Client: How does a helical binder cover a site where greasy side chains lie among charged ones? The target is ketosteroid isomerase from Bacteroidota.

Target sequence: MTAKELLLEYLQNIQNPQRVAELFAEDGAIELPYFKSVNIPPRYQGKKEIETFISDLLEQAPTFEFINIKVLIETPEQVFAEYEINTVFNGKPYKQLYMGRLVSKNGKIVLLREACDTVPIERLKN

Starting binder: MGIDFLSMTAEELRAFREEQRRAKRAVISAGLPQTEAGRHFMFFNLYVHEAIEVALIVADERRRAREQ

Here is the predicted structure of the unmutated complex.
Amino acid sequence: MTAKELLLEYLQNIQNPQRVAELFAEDGAIELPYFKSVNIPPRYQGKKEIETFISDLLEQAPTFEFINIKVLIETPEQVFAEYEINTVFNGKPYKQLYMGRLVSKNGKIVLLREACDTVPIERLKN
Amino acid sequence: MGIDFLSMTAEELRAFREEQRRAKRAVISAGLPQTEAGRHFMFFNLYVHEAIEVALIVADERRRAREQ
């Protein structure tokens, strides 16, 4: 699978934590560097941590889905994209724009690095 | 975002990355990330750096293809 195919599979299968974890290499990671500023762990490494992260997300946002996916730059091994959510998080409306860069190796995700606006996250936590 | 990273040369991409690094240092030293505008800037700044990483691979591949 190419980096683009892996990203689309990740985004389309976000409701299936096991399937998401299968897309990653054994030491693959999800990073959200600015989560630290809102007291959320900024890195989840390994299939087990990734599966747990997605499961916890779905407990808080059961209808979570990515929409308006735009692949902007791609190579066979790396992709950069924008994507959005418009969901309910712990009973509150939550809209977000993400960017993501995905690095693949041997048909698996080794790094998915994402960013989003932390202001809406702070409003959710209060 | 309206930036066409794929139209830029590797040299232009590296120059733009350095401009964004300087802007980030200035924003941080002014204490601005605690404001909403500063947080929007921080998102944009990371967006640009991550986009440039992939765009540089494309620019280098195009250069190598021309040399073949």

Consultant: Burying nonpolar surface is favorable, but burying a charge without a partner is costly. The starting design lays its second helix across the target's strands and neighboring helices, meeting both kinds of surface. All structures and effects here are computed by predicting the complex and rating its interface, and none is measured. Each step is compared with the parent, the best design so far.

Client: What happens with binder Glu50 to Gly?

Consultant: Predicted binding is greatly reduced, and the complex cannot be placed reliably. Glu50, on the second helix, forms salt bridges with target Arg101 and Arg113 and lies against Phe80 and Met99. Glycine offers neither the charge nor the carbon chain, and may also loosen the helix.

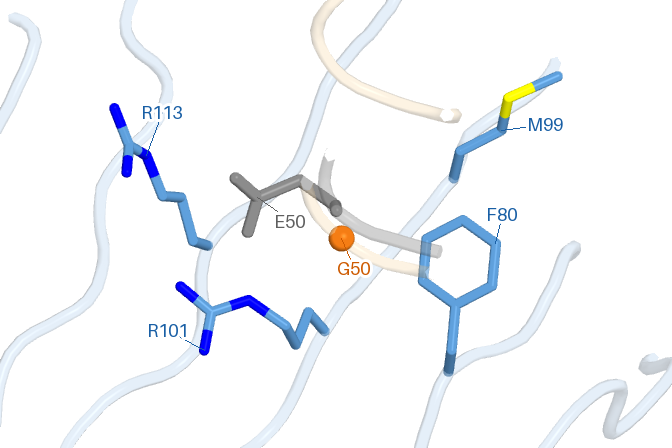
Binder Glu50 to Gly, with the old side chain in gray, the new residue in orange, and target Phe80, Met99, Arg101 and Arg113 in blue. Each close-up shows one of several predicted models, with close polar atoms joined by dashes; only those that persist from model to model count as bonds in the text.

Client: And Glu50 to Lys with Glu61 to Gln?

Consultant: The pair comes out far behind in the prediction, with an uncertain binding mode. Lysine would bring a positive charge toward the target's arginines, a likely source of repulsion. Glu61 only grazes target Thr75, but its share is untested.

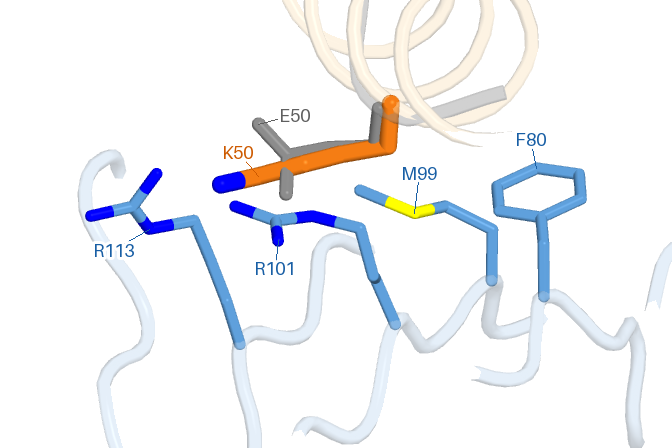
Binder Glu50 to Lys, overlaid on the parent's pose, with target Phe80, Met99, Arg101 and Arg113.

Client: What about Glu19 to Gln, Arg22 to Ala and Leu46 to Met?

Consultant: Predicted affinity increases, and this becomes the parent. Positions 19 and 22, on the first helix, make no lasting target contact before or after. Met46, on the second, keeps leucine's contacts with target Pro33, Tyr34 and Ala115 but trades Met99 for Arg113. Binder Phe43 picks up Met99, while Glu50 stops packing against Arg113 yet keeps its salt bridges. Flexible methionine may fit better, though the gain belongs to the three replacements together.

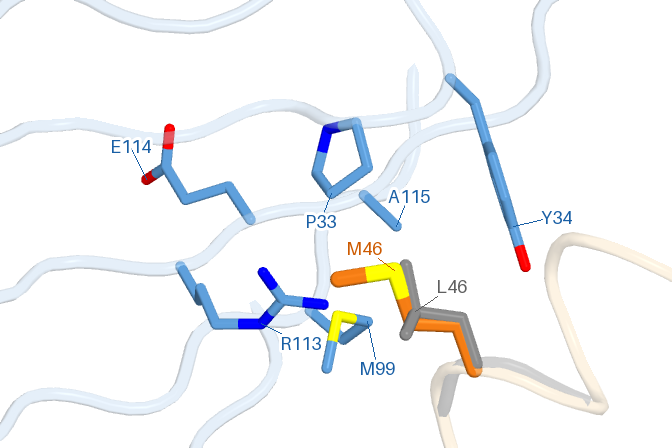
Binder Leu46 to Met, with target Pro33, Tyr34, Met99, Arg113 and Ala115.

Client: How do Phe5 to His and Phe43 to Tyr fare?

Consultant: Predicted affinity decreases sharply, leaving no dependable pose. In the parent, Phe5 in the N-terminal loop rests on target Ile73, and Phe43 sits against Leu97, Met99, Ala115 and Cys116. Both replacements bring polar groups to nonpolar surfaces, so either could be responsible.

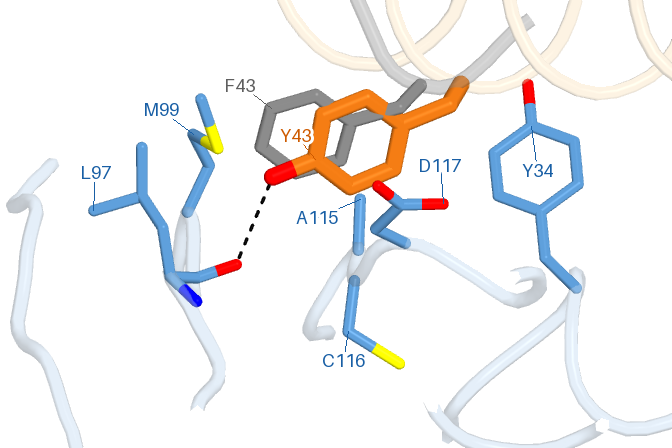
Binder Phe43 to Tyr, with target Leu97, Met99, Ala115 and Cys116.

Client: Take Tyr47 to Leu, Glu50 to Ala and Val58 to Pro.

Consultant: That variant falls far behind in the prediction, and its placement is unreliable. Tyr47 covers target Phe80 and Met99 and hydrogen-bonds to Glu82, a bond leucine cannot make. Alanine cannot form Glu50's salt bridges. Val58 merely brushes the target, but proline could kink the helix. These costs cannot be separated.

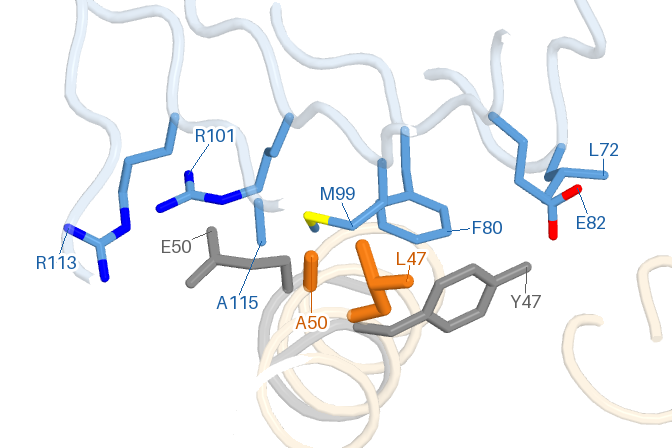
Binder Glu50 to Ala and Tyr47 to Leu, overlaid on the parent's pose, with target Phe80, Glu82, Met99, Arg101 and Arg113.

Client: What does Leu6 to Arg do?

Consultant: Predicted binding is reduced. Arginine still touches target Ile73, as leucine does, but neighboring Phe5 loses that contact and Met42 loses a backbone hydrogen bond to target Tyr34. Glu50 regains its packing against Arg113. A charge here probably unsettles the loop's hydrophobic contact.

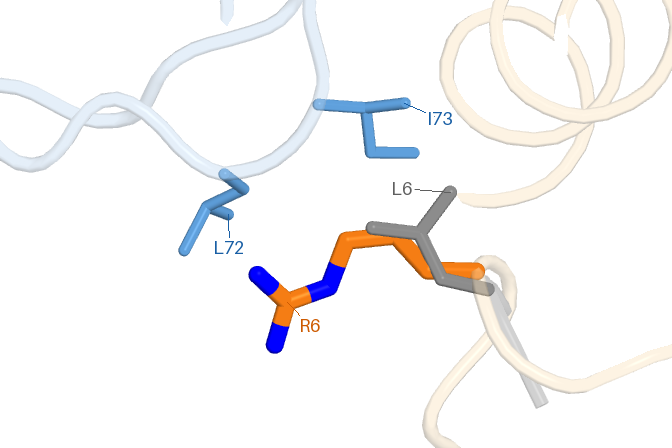
Binder Leu6 to Arg, with target Leu72 and Ile73.

Client: And Leu6 to Asp with Phe43 to Tyr?

Consultant: Predicted affinity decreases steeply, with no trustworthy pose. Aspartate would put a charge beside target Ile73, and tyrosine a hydroxyl near Leu97 and Met99. Both variants containing Tyr43 do poorly, but each also alters the loop, so the hydroxyl's cost is not isolated.

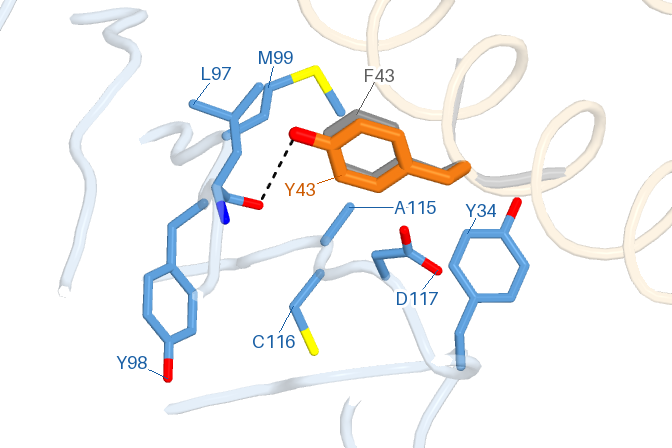
Binder Phe43 to Tyr, with target Tyr34, Leu97, Met99, Ala115 and Cys116.

Client: What comes of Ala51 to Gly?

Consultant: It comes out ahead in the prediction and is carried forward. Alanine's methyl presses on target Phe80, whereas glycine only skims Phe80 and Ile73. Elsewhere, binder Arg39 gains a hydrogen bond to target Ser37 and packing against Thr118, and the backbone of binder Met1 bonds to Glu82. Glycine usually weakens a helix, but removing the methyl may let this one settle more favorably.

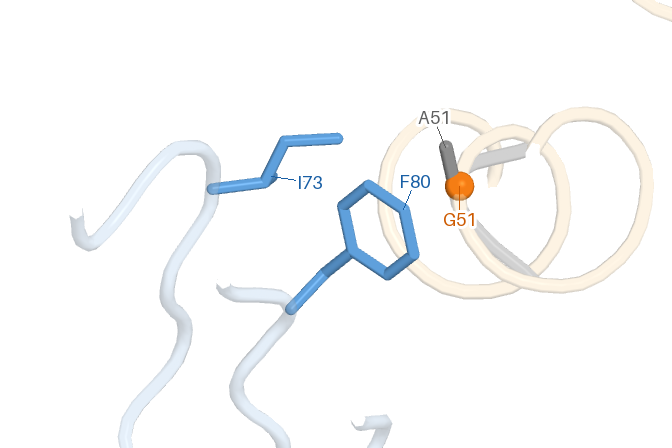
Binder Ala51 to Gly, with target Ile73 and Phe80.

Client: How about Arg25 to Gln?

Consultant: Predicted binding is essentially unchanged, so the parent stays. Neither side chain at this first-helix position keeps in contact with the target, which fits the lack of effect.

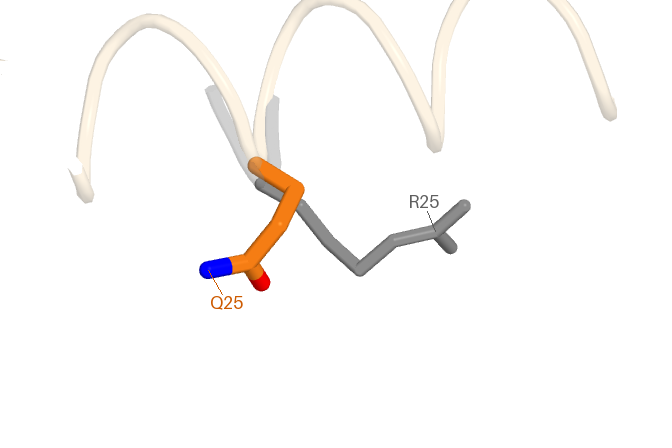
Binder Arg25 to Gln, with no target residue near enough to draw.

Client: Consider Arg39 to Gln, Met46 to Gln and Gly51 to Ala.

Consultant: Together they land far behind in the prediction. Gln39 keeps target Val119 and hydrogen-bonds to Glu122, but loses arginine's bonds to Ser37 and Thr118. Gln46 bonds to the backbone of Glu114 while giving up Met99 and Arg113, and Ala51 rests on Phe80 again. Binder His40 and Phe43 also lose packing, against Asp117 and Met99 respectively. The new hydrogen bonds apparently do not repay these losses.

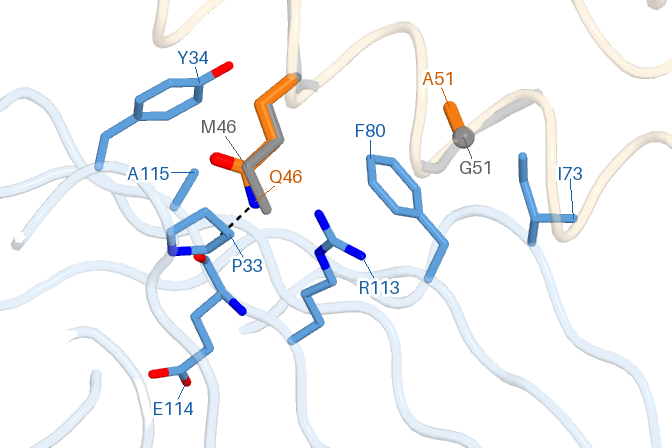
Binder Met46 to Gln and Gly51 to Ala, with target Pro33, Tyr34, Phe80, Arg113, Glu114 and Ala115.

Client: What is the effect of Tyr47 to Arg?

Consultant: Predicted binding is severely reduced, and the pose becomes doubtful. Arginine could in principle pair with target Glu82, but tyrosine bonds to it while also laying a ring against Phe80 and Met99. That combination seems to matter more than a complementary charge.

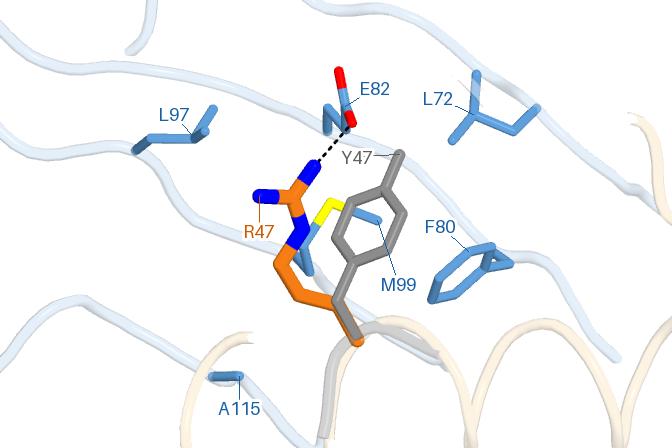
Binder Tyr47 to Arg, with target Phe80, Glu82 and Met99.

Client: And Met46 to Val, Glu50 to Asp and Gly51 to Asn?

Consultant: Predicted affinity decreases greatly, and no convincing arrangement emerges. Valine is shorter than methionine and branches near the backbone. Aspartate keeps the charge but may fall short of target Arg101 and Arg113, while asparagine adds bulk beside Phe80. Any of these could contribute.

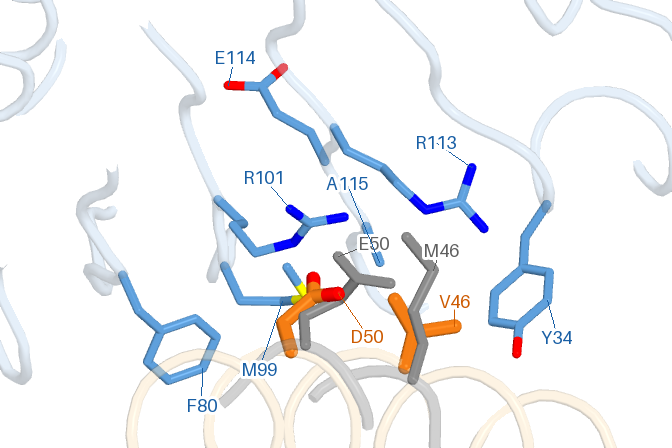
Binder Met46 to Val and Glu50 to Asp, overlaid on the parent's pose, with target Tyr34, Phe80, Met99, Arg101 and Arg113.

Client: What about the binder's own Pro33 to Asp, with Glu61 to His?

Consultant: Predicted binding is improved, making this the parent. Position 33 lies in the loop between the helices and position 61 late in the second helix, and neither engages the target steadily before or after. Binder Met42 even loses its backbone bond to target Tyr34. The contacts do not explain the gain.

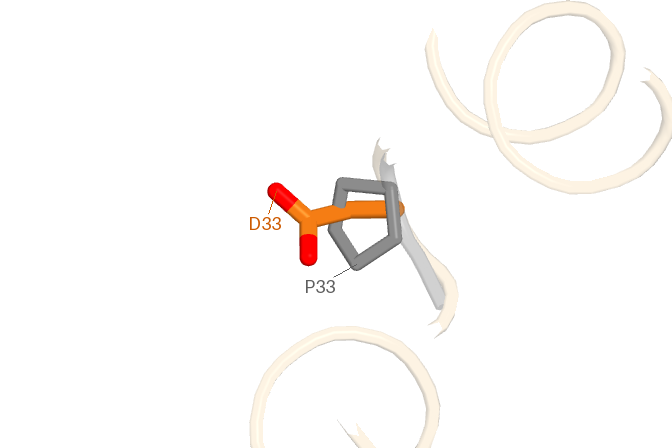
Binder Pro33 to Asp, with no target residue within drawing range.

Client: How do Phe5 to Val and Arg39 to Tyr turn out?

Consultant: The prediction puts them far behind, without a reliable pose. Valine offers target Ile73 less surface than phenylalanine does. Tyrosine is unlikely to reproduce arginine's bonds to Ser37 and Thr118, and has no positive charge to complement Glu122. Neither replacement is tested alone.

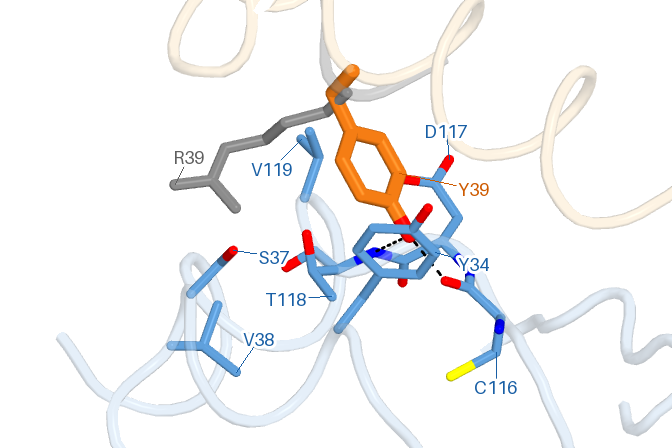
Binder Arg39 to Tyr, with target Ser37, Thr118 and Val119.

Client: And Met46 to Ser?

Consultant: Predicted affinity decreases by a wide margin, and the binder's position is uncertain. Methionine reaches target Pro33, Tyr34, Met99, Arg113 and Ala115. Small, polar serine would probably leave that space unfilled.

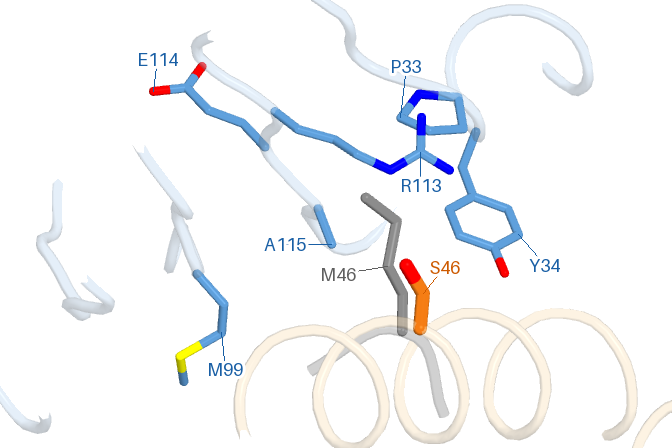
Binder Met46 to Ser, with target Pro33, Tyr34, Met99, Arg113 and Ala115.

Client: What happens with Met42 to Glu and Val58 to Ile?

Consultant: This pair comes out behind in the prediction. Glu42 still lies against target Tyr34, and Ile58 packs against Thr75, which valine only brushes. Binder Lys24 gains a hydrogen bond to Tyr34, and Phe43 reaches Tyr98. The added contacts do not account for the decline, though a charge against Tyr34's ring may be costly.

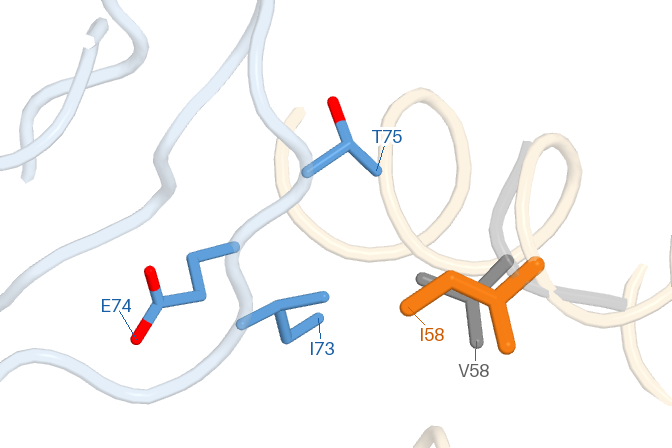
Binder Val58 to Ile, with target Ile73, Glu74 and Thr75.

Client: Which design is best overall?

Consultant: The one carrying Glu19 to Gln, Arg22 to Ala, Pro33 to Asp, Leu46 to Met, Ala51 to Gly and Glu61 to His. It comes out far ahead of the start in the prediction, with a confidently modelled interface.

Final binder: MGIDFLSMTAEELRAFREQQRAAKRAVISAGLDQTEAGRHFMFFNMYVHEGIEVALIVADHRRRAREQ

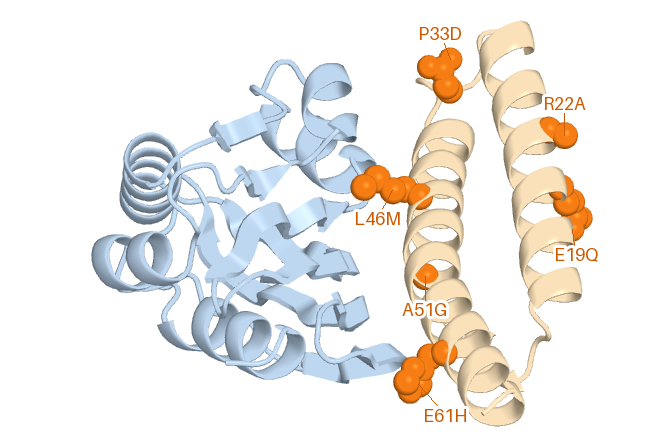
The final complex, with the target in pale blue, the binder in pale orange and side chains that differ from the start as orange spheres.

Client: So what does this target want from a binder?

Consultant: The predictions favor a helix with glutamate at 50 to pair with target Arg101 and Arg113, tyrosine at 47 to cover Phe80 and bond to Glu82, and a long nonpolar side chain at 46 beside Pro33 and Tyr34. At 51, glycine is preferred to alanine.

With less direct evidence, they favor Phe43 against target Leu97 and Met99, Arg39 by Ser37 and Thr118, and hydrophobic residues at 5 and 6 over Ile73. Binder Glu36, His40, Glu53, Val54 and Ile57 extend the modelled interface but are never varied.

The predictions argue against removing or reversing the charge at 50, small or polar residues at 46, arginine at 47, and charges at 6.